Editing an antibody Fv against a Pseudanabaena DUF3143 protein

The target was a DUF3143 domain-containing protein from an unclassified Pseudanabaena.

Target sequence: MHLPSSDTPLYNHPLPAIESWLQNQGCKQDKNNVSSWYVRRNGWEAEISMDIEEIRVRYINAIAGNKDIQRVFPYSLSRRDIEDAIFTGP

Starting Fv sequence: VH: QVQLVQSGAEVKKPGASVKVSCKASGYTFTKYTHVWVRQAPGQGLEWMGDLFVSIGKAFYSENFKGRVTMTRDTSTSTVYMELSSLRSEDTAVYYCARLVLLYKYFSHWGQGTLVTVSS VL: DIQMTQSPSSLSASVGDRVTITCQASQDIYGSLSWYQQKPGKAPKLLIYYTDKLADGVPSRFSGSGSGQDYTLTISSLQPEDFATYYCLQAVFGTATFGQGTKLEIK

A model of the two together, with the target as the first chain:
């Protein structure tokens, strides 16, 4: 799917464009919860949740003691800023 | 209960400004985007702009750019729309509404504020 | 900007009729279309969001369908309280555009 420019706020993307972007980043959509996405990278993994006002990221077992890190990004941020924040890792 | 309660009707002269308030309750005000929409008598609905309350940033319709300012006061959970350089064609009911960003629709609306611009 | 064209501009119908109202966008809006009902002197009320999702408290006789540029609101069996003006809305790329409205009148 053709994406808006990376300077475009995520809010200004059609939902299928956001989903295509996540797929292109290697994320897999949960078939039982379509707003939930999972990604595994070298050295880290995360759950990405599409909430009504924001995107939430839970980096699984990202801290000592098997503790998660949670981060939240409003859809008003550009796709580039959100991409950089999420996929750089915990 | 999500509620949006607007300030009362206003009568203005051409060239003046008007500031309409919209007080929110029943939800976490700072997490949501709000919009302003107007409706001239006998006409359809016209979007004026969005206000992202969390960051205080507004995005305006090109039709109102330069004449409209949207602001918020987080201590009172209130959004404002100010329209300057009023003309007779600005006579309308002005609505605030809550925007659901993911699906891009207006879930809850204020009761409307009539602004009449007459000489 | 995306233009939204509603059809028809007005119609007359009887209680019990099946009614359809259409909106056509000037480009693909990817299902990001909502429908509102407005009665004289009142604020618009959400009926349907994201093409076919029924808002809370809205009777099941209201339904939405469509894709791409073409969207439809259907009232399966018209009731007396359904006589109102109906608007579609898109905001897919940040600028919101309403259709011009469809006035539904009693025959």

All the structures and binding effects that follow were predicted by computer, and none was measured.

We began in CDR-H1 with VH Thr33 to Leu, numbering sequentially along each chain. For the binder carrying this edit, the predicted association with the target was strongly disfavored relative to the parent, our best design at that point. Threonine had only grazed the target's Glu53. With leucine there was no trustworthy model of the complex, so the contacts offered no explanation.

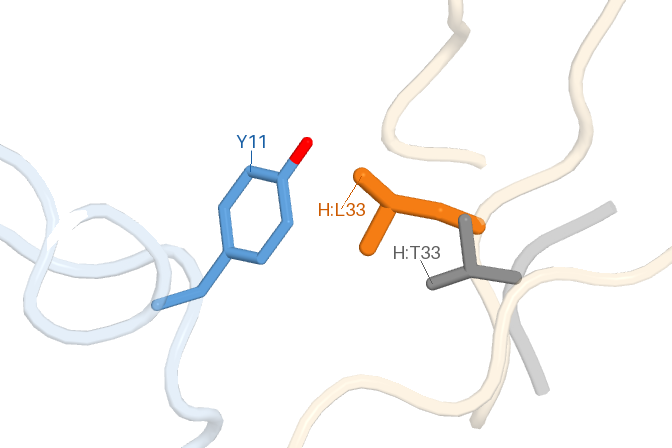
VH Thr33 to Leu near target Tyr11, with the old side chain gray, the new one orange and the target's residues blue. Dashes in these pictures mark polar contacts in a single prediction; the text counts only contacts that most of the models share.

Next came VH Leu102 to Phe, in CDR-H3. All told, this variant was predicted to bind more weakly. Leucine had packed against the target's Ile52 and Tyr75, with a backbone hydrogen bond to Ile52. Phenylalanine kept all that and also reached target Leu15 and Met50. Perhaps the rigid ring fitted less comfortably, but the contacts did not show why.

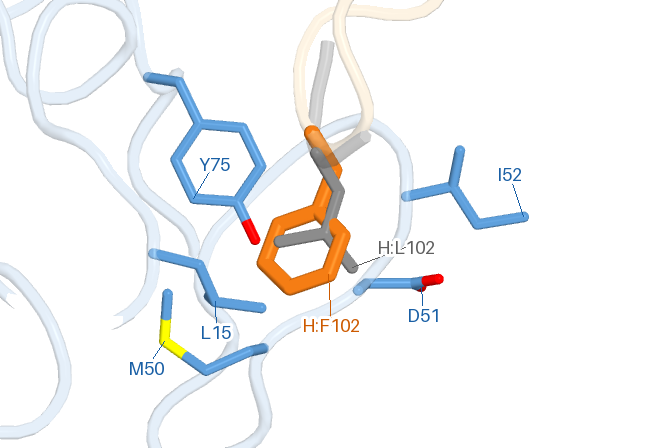
VH Leu102 to Phe, with target Leu15, Met50, Asp51, Ile52 and Tyr75.

In the same loop we introduced VH Val100 to Met, and what we got was no real shift in predicted binding. Valine had skimmed the target's Ile52 and Glu53. The longer methionine rested on Ile52, while VH Leu102 picked up target Met50. That extra packing apparently counted for little, and valine stayed.

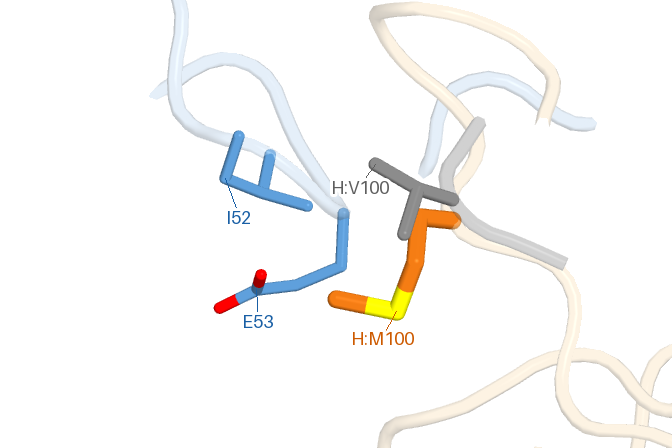
VH Val100 to Met, with target Ile52 and Glu53.

The thing to know about VH Ile55 to Glu, in CDR-H2, was that it strengthened the predicted interaction. Isoleucine had hardly met the target's Ser76, whereas glutamate formed a hydrogen bond to it. A carboxylate is a natural partner for a serine, which probably explained the gain. This design became the parent.

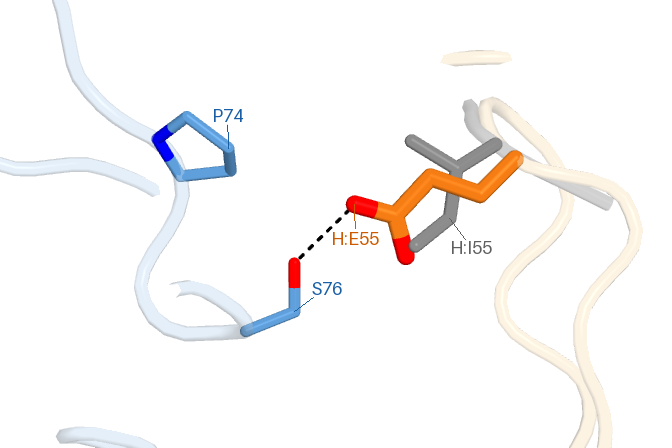
VH Ile55 to Glu, with target Pro74 and Ser76.

Over in CDR-L3, for the binder carrying VL Phe93 to Thr, the modelled association was disfavored relative to the parent. Phenylalanine had lain against the target's Pro14, and aromatic rings make good partners for proline. The small threonine lost that contact and merely brushed target Asn12. We kept phenylalanine.

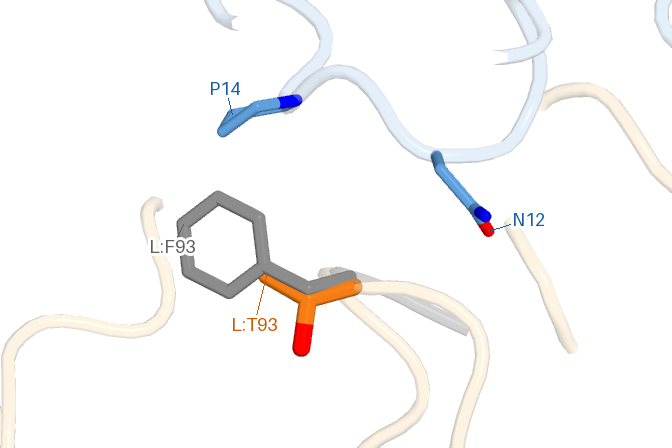
VL Phe93 to Thr, with target Asn12 and Pro14.

The next step was VH Glu55 to Met, and this variant was expected to bind the target more weakly. The hydrogen bond to the target's Ser76 gave way to a glancing contact. Methionine has similar reach to glutamate, so the polar tip seemed to be what mattered. Glutamate stayed.

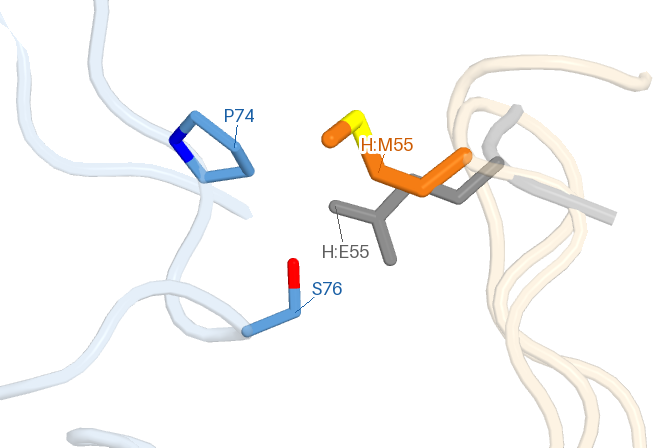
VH Glu55 to Met, with target Pro74 and Ser76.

When we introduced VL Val92 to Asn, in CDR-L3, the result was a steep decline in predicted binding. Valine had sat against the target's Pro14, and asparagine scarcely reached it. A polar amide was probably a poor replacement for hydrocarbon beside the proline ring, and the parent stood.

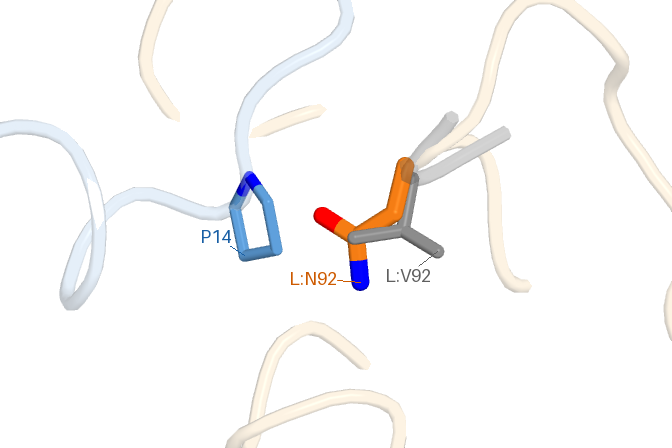
VL Val92 to Asn, with target Pro14.

As for VL Phe93 to Tyr, it left the computed interaction essentially alone. Tyrosine packed on the target's Pro14 just as phenylalanine had. The ring appeared to do the work, with the added hydroxyl tolerated but unrewarded, so the edit was not carried forward.

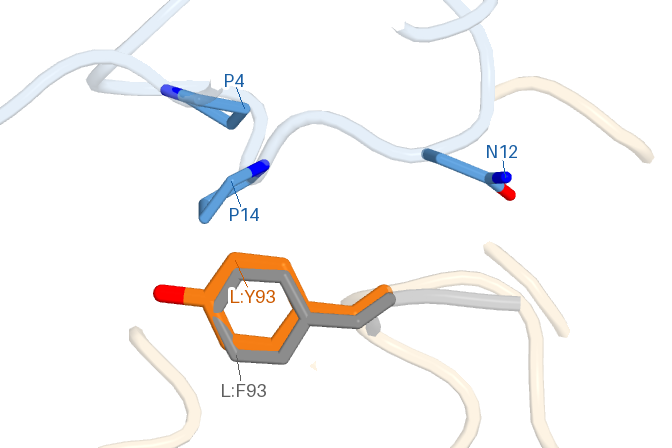
VL Phe93 to Tyr, with target Pro4, Asn12 and Pro14.

With VL Phe93 to Asp, the predicted association was heavily disfavored relative to the parent. Like threonine, aspartate gave up the target's Pro14 and only grazed Asn12. The larger penalty may have reflected the cost of bringing a charge to the interface without a partner. Phenylalanine remained.

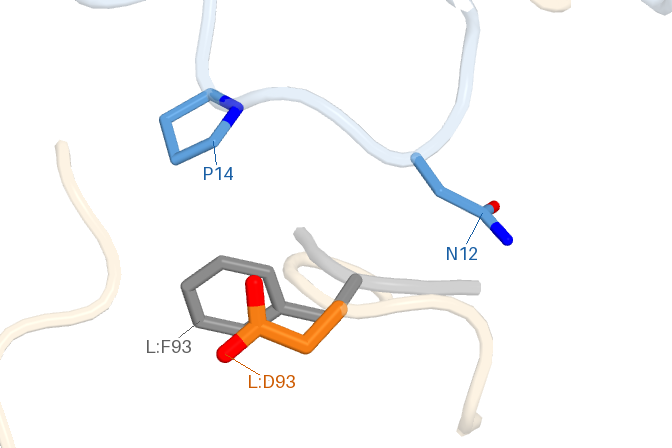
VL Phe93 to Asp, with target Asn12 and Pro14.

Then came VL Val92 to Ile. All told, this variant bound more weakly in the prediction. Both side chains packed against the target's Pro14, so no lost contact accounted for it. Taken with asparagine, this suggested a position sensitive to size as well as polarity, and we kept valine.

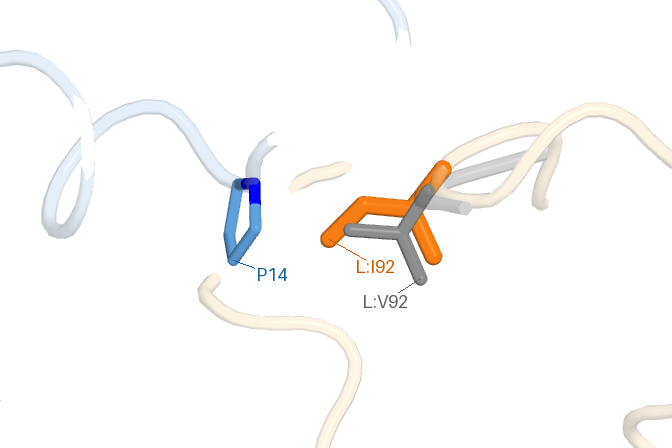
VL Val92 to Ile, with target Pro14.

In CDR-L1 we introduced VL Tyr30 to Arg and got a sharp decline in expected binding. Tyrosine had covered the target's Met1, Pro14 and Pro16. A flexible, charged chain might suit that nonpolar patch poorly, but the arginine complex could not be modelled reliably, so this was conjecture. Tyrosine stayed.

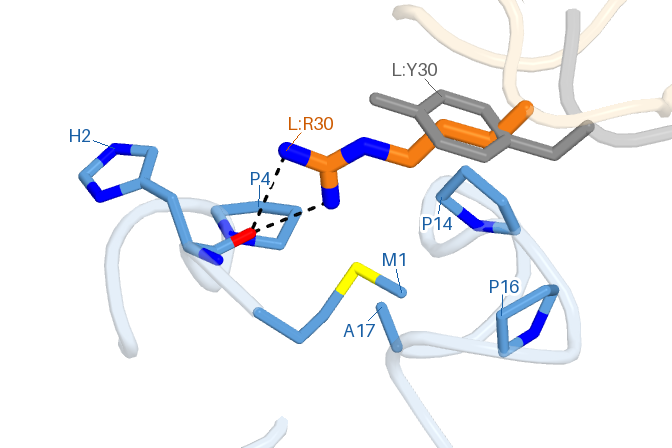
VL Tyr30 to Arg, with target Met1, His2, Pro4, Pro14, Pro16 and Ala17.

The thing to know about VH Leu101 to Lys, in CDR-H3, was that it strengthened the modelled interaction. Leucine had packed on the target's Tyr11 and Tyr75. Lysine kept both and added packing, a salt bridge and a backbone hydrogen bond with target Glu53. Elsewhere, VH Tyr32 gained contact with target Ile52, and VH Leu99 with target Tyr11. Lysine's hydrocarbon stem could plausibly stand in for leucine while its tip paired with the acid. This became the parent.

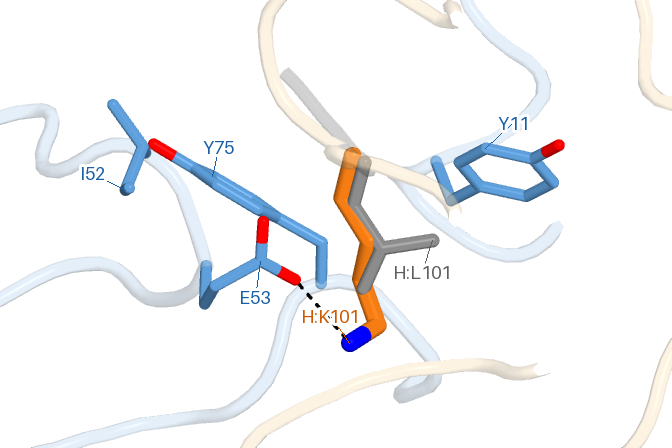
VH Leu101 to Lys, with target Tyr11, Ile52, Glu53 and Tyr75.

For the binder carrying VH Glu55 to Trp, the computed association was strongly disfavored relative to this parent. Tryptophan lost the hydrogen bond and made only faint contact with the target's Ser76. VH Leu99 and Lys104 also stopped packing on target Tyr11, hinting that the bulky ring disturbed the wider fit. We kept glutamate.

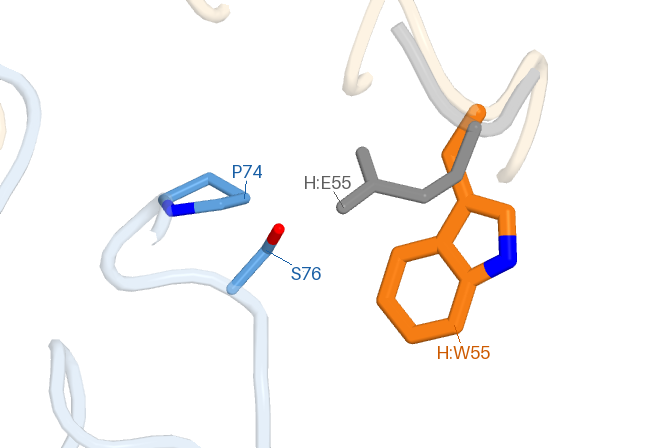
VH Glu55 to Trp, with target Pro74 and Ser76.

We moved to VL Tyr30 to Gln, and this variant was predicted to bind far more weakly. Glutamine still met the target's Pro14 and Pro16, and VL Gly94 gained a backbone hydrogen bond to target Asn12. But VH Leu99 and Lys101 lost their packing on target Tyr11, and VH Lys104 lost its hydrogen bond to the backbone of target His13. The ring may have helped seat the whole Fv, and it stayed.

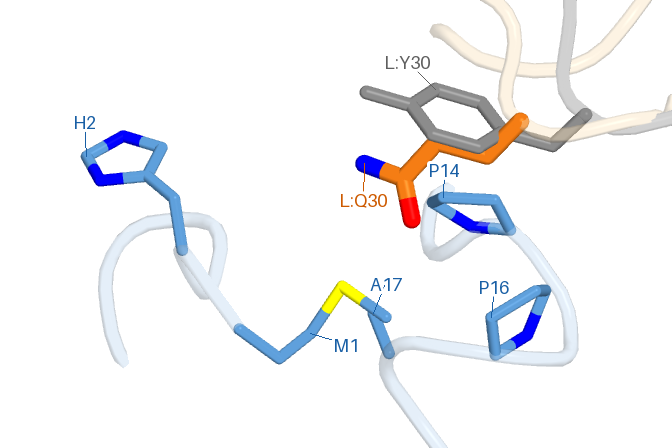
VL Tyr30 to Gln, with target Met1, His2, Pro14, Pro16 and Ala17.

In CDR-H1 we introduced VH Tyr32 to Thr, and what we got was a large improvement in predicted binding. Tyrosine had packed against the target's Ile52 and Glu53, while threonine just brushed Glu53. Around it, however, VH Arg98 gained a salt bridge to target Glu53, VH Lys31 packed on target Glu54, and VH Lys101 traded its backbone hydrogen bond with target Glu53 for one with the backbone of Ile52. Removing the ring seemed to let these basic neighbors engage the acidic loop. This became the parent.

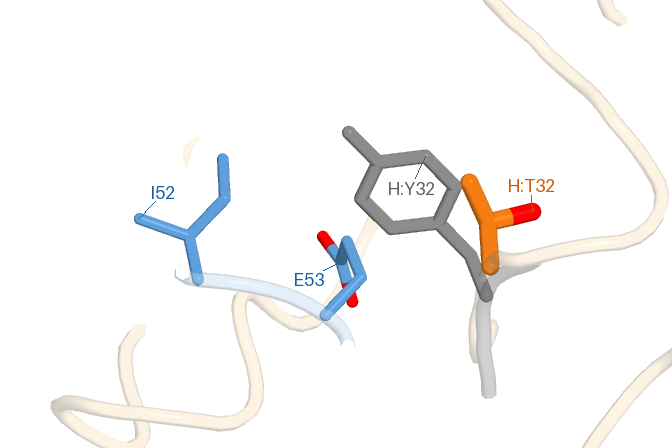
VH Tyr32 to Thr, with target Ile52 and Glu53.

What we learned about VL Tyr50 to Trp, in CDR-L2, was that it left the predicted interaction much as it was. Either ring packed on the target's Leu15. Tyrosine apparently supplied enough aromatic surface already, and we retained it.

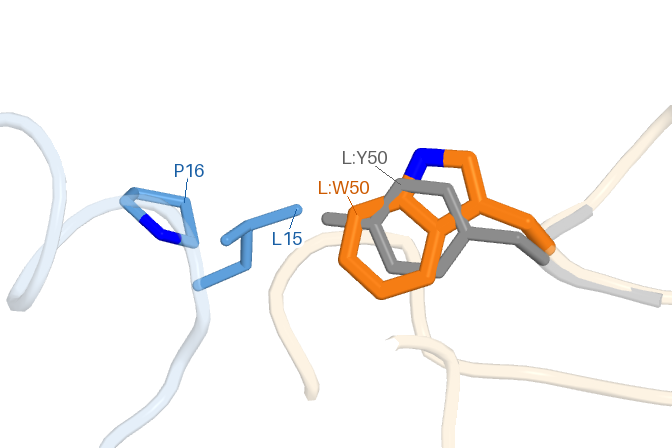
VL Tyr50 to Trp, with target Leu15 and Pro16.

For the binder carrying VL Gly94 to Arg, in CDR-L3, the modelled association was on par with the parent. Glycine had lightly touched the target's Tyr11 and Asn12. Arginine packed against both, but VL Phe93 lost a backbone hydrogen bond to target Asn12. Gain and loss may have cancelled, and glycine stayed.

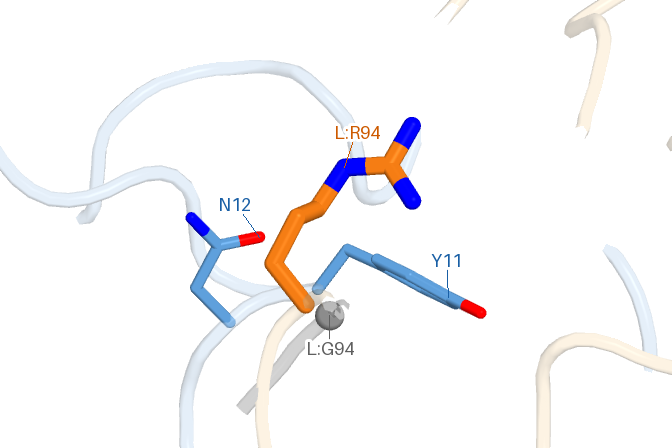
VL Gly94 to Arg, with target Tyr11 and Asn12.

The best design overall therefore carried VH Ile55 to Glu, VH Leu101 to Lys and VH Tyr32 to Thr. It was predicted to bind far better than the starting Fv, and its interface was modelled with confidence.

Final Fv sequence: VH: QVQLVQSGAEVKKPGASVKVSCKASGYTFTKTTHVWVRQAPGQGLEWMGDLFVSEGKAFYSENFKGRVTMTRDTSTSTVYMELSSLRSEDTAVYYCARLVKLYKYFSHWGQGTLVTVSS VL: DIQMTQSPSSLSASVGDRVTITCQASQDIYGSLSWYQQKPGKAPKLLIYYTDKLADGVPSRFSGSGSGQDYTLTISSLQPEDFATYYCLQAVFGTATFGQGTKLEIK

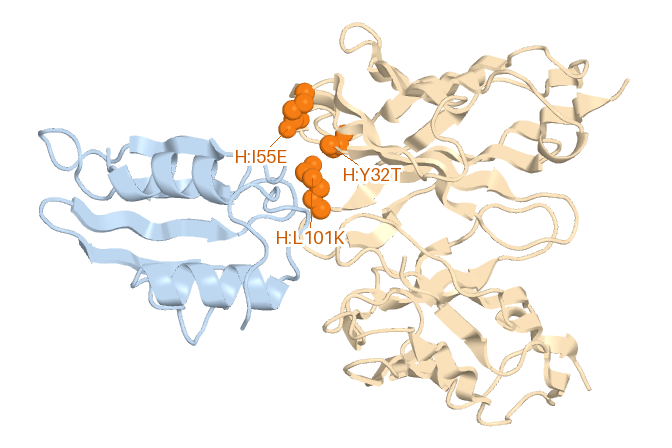
The whole final complex, with the target pale blue, the binder pale orange and the side chains that differ from the start as orange spheres.

So what did this target want? At its acidic loop, the predictions favored positive charge with room to reach it: VH Arg98 and Lys101 paired with target Glu53, VH Lys31 paired with target Glu54, and a small threonine sat at VH 32. Beside them, VH Lys101 and Leu102 bonded backbone to backbone with target Ile52. At target Ser76, they favored a hydrogen-bonding glutamate at VH 55 over isoleucine, methionine or tryptophan.

Around the target's Pro14 and Pro16, the predictions favored nonpolar packing, with tyrosine at VL 30, a compact valine at VL 92 and phenylalanine or tyrosine at VL 93. Either tyrosine or tryptophan at VL 50 served for target Leu15. VH Phe52, Tyr103 and Lys104, which between them held target Tyr11, His13, Leu15 and Ser76, were never varied.

The things to avoid, on these predictions, were polar or charged replacements for the residues lying on the prolines, and extra bulk at VH 33, VH 102 or VL 92. Added packing alone did not raise predicted binding, whereas every edit that did came with a new hydrogen bond or salt bridge.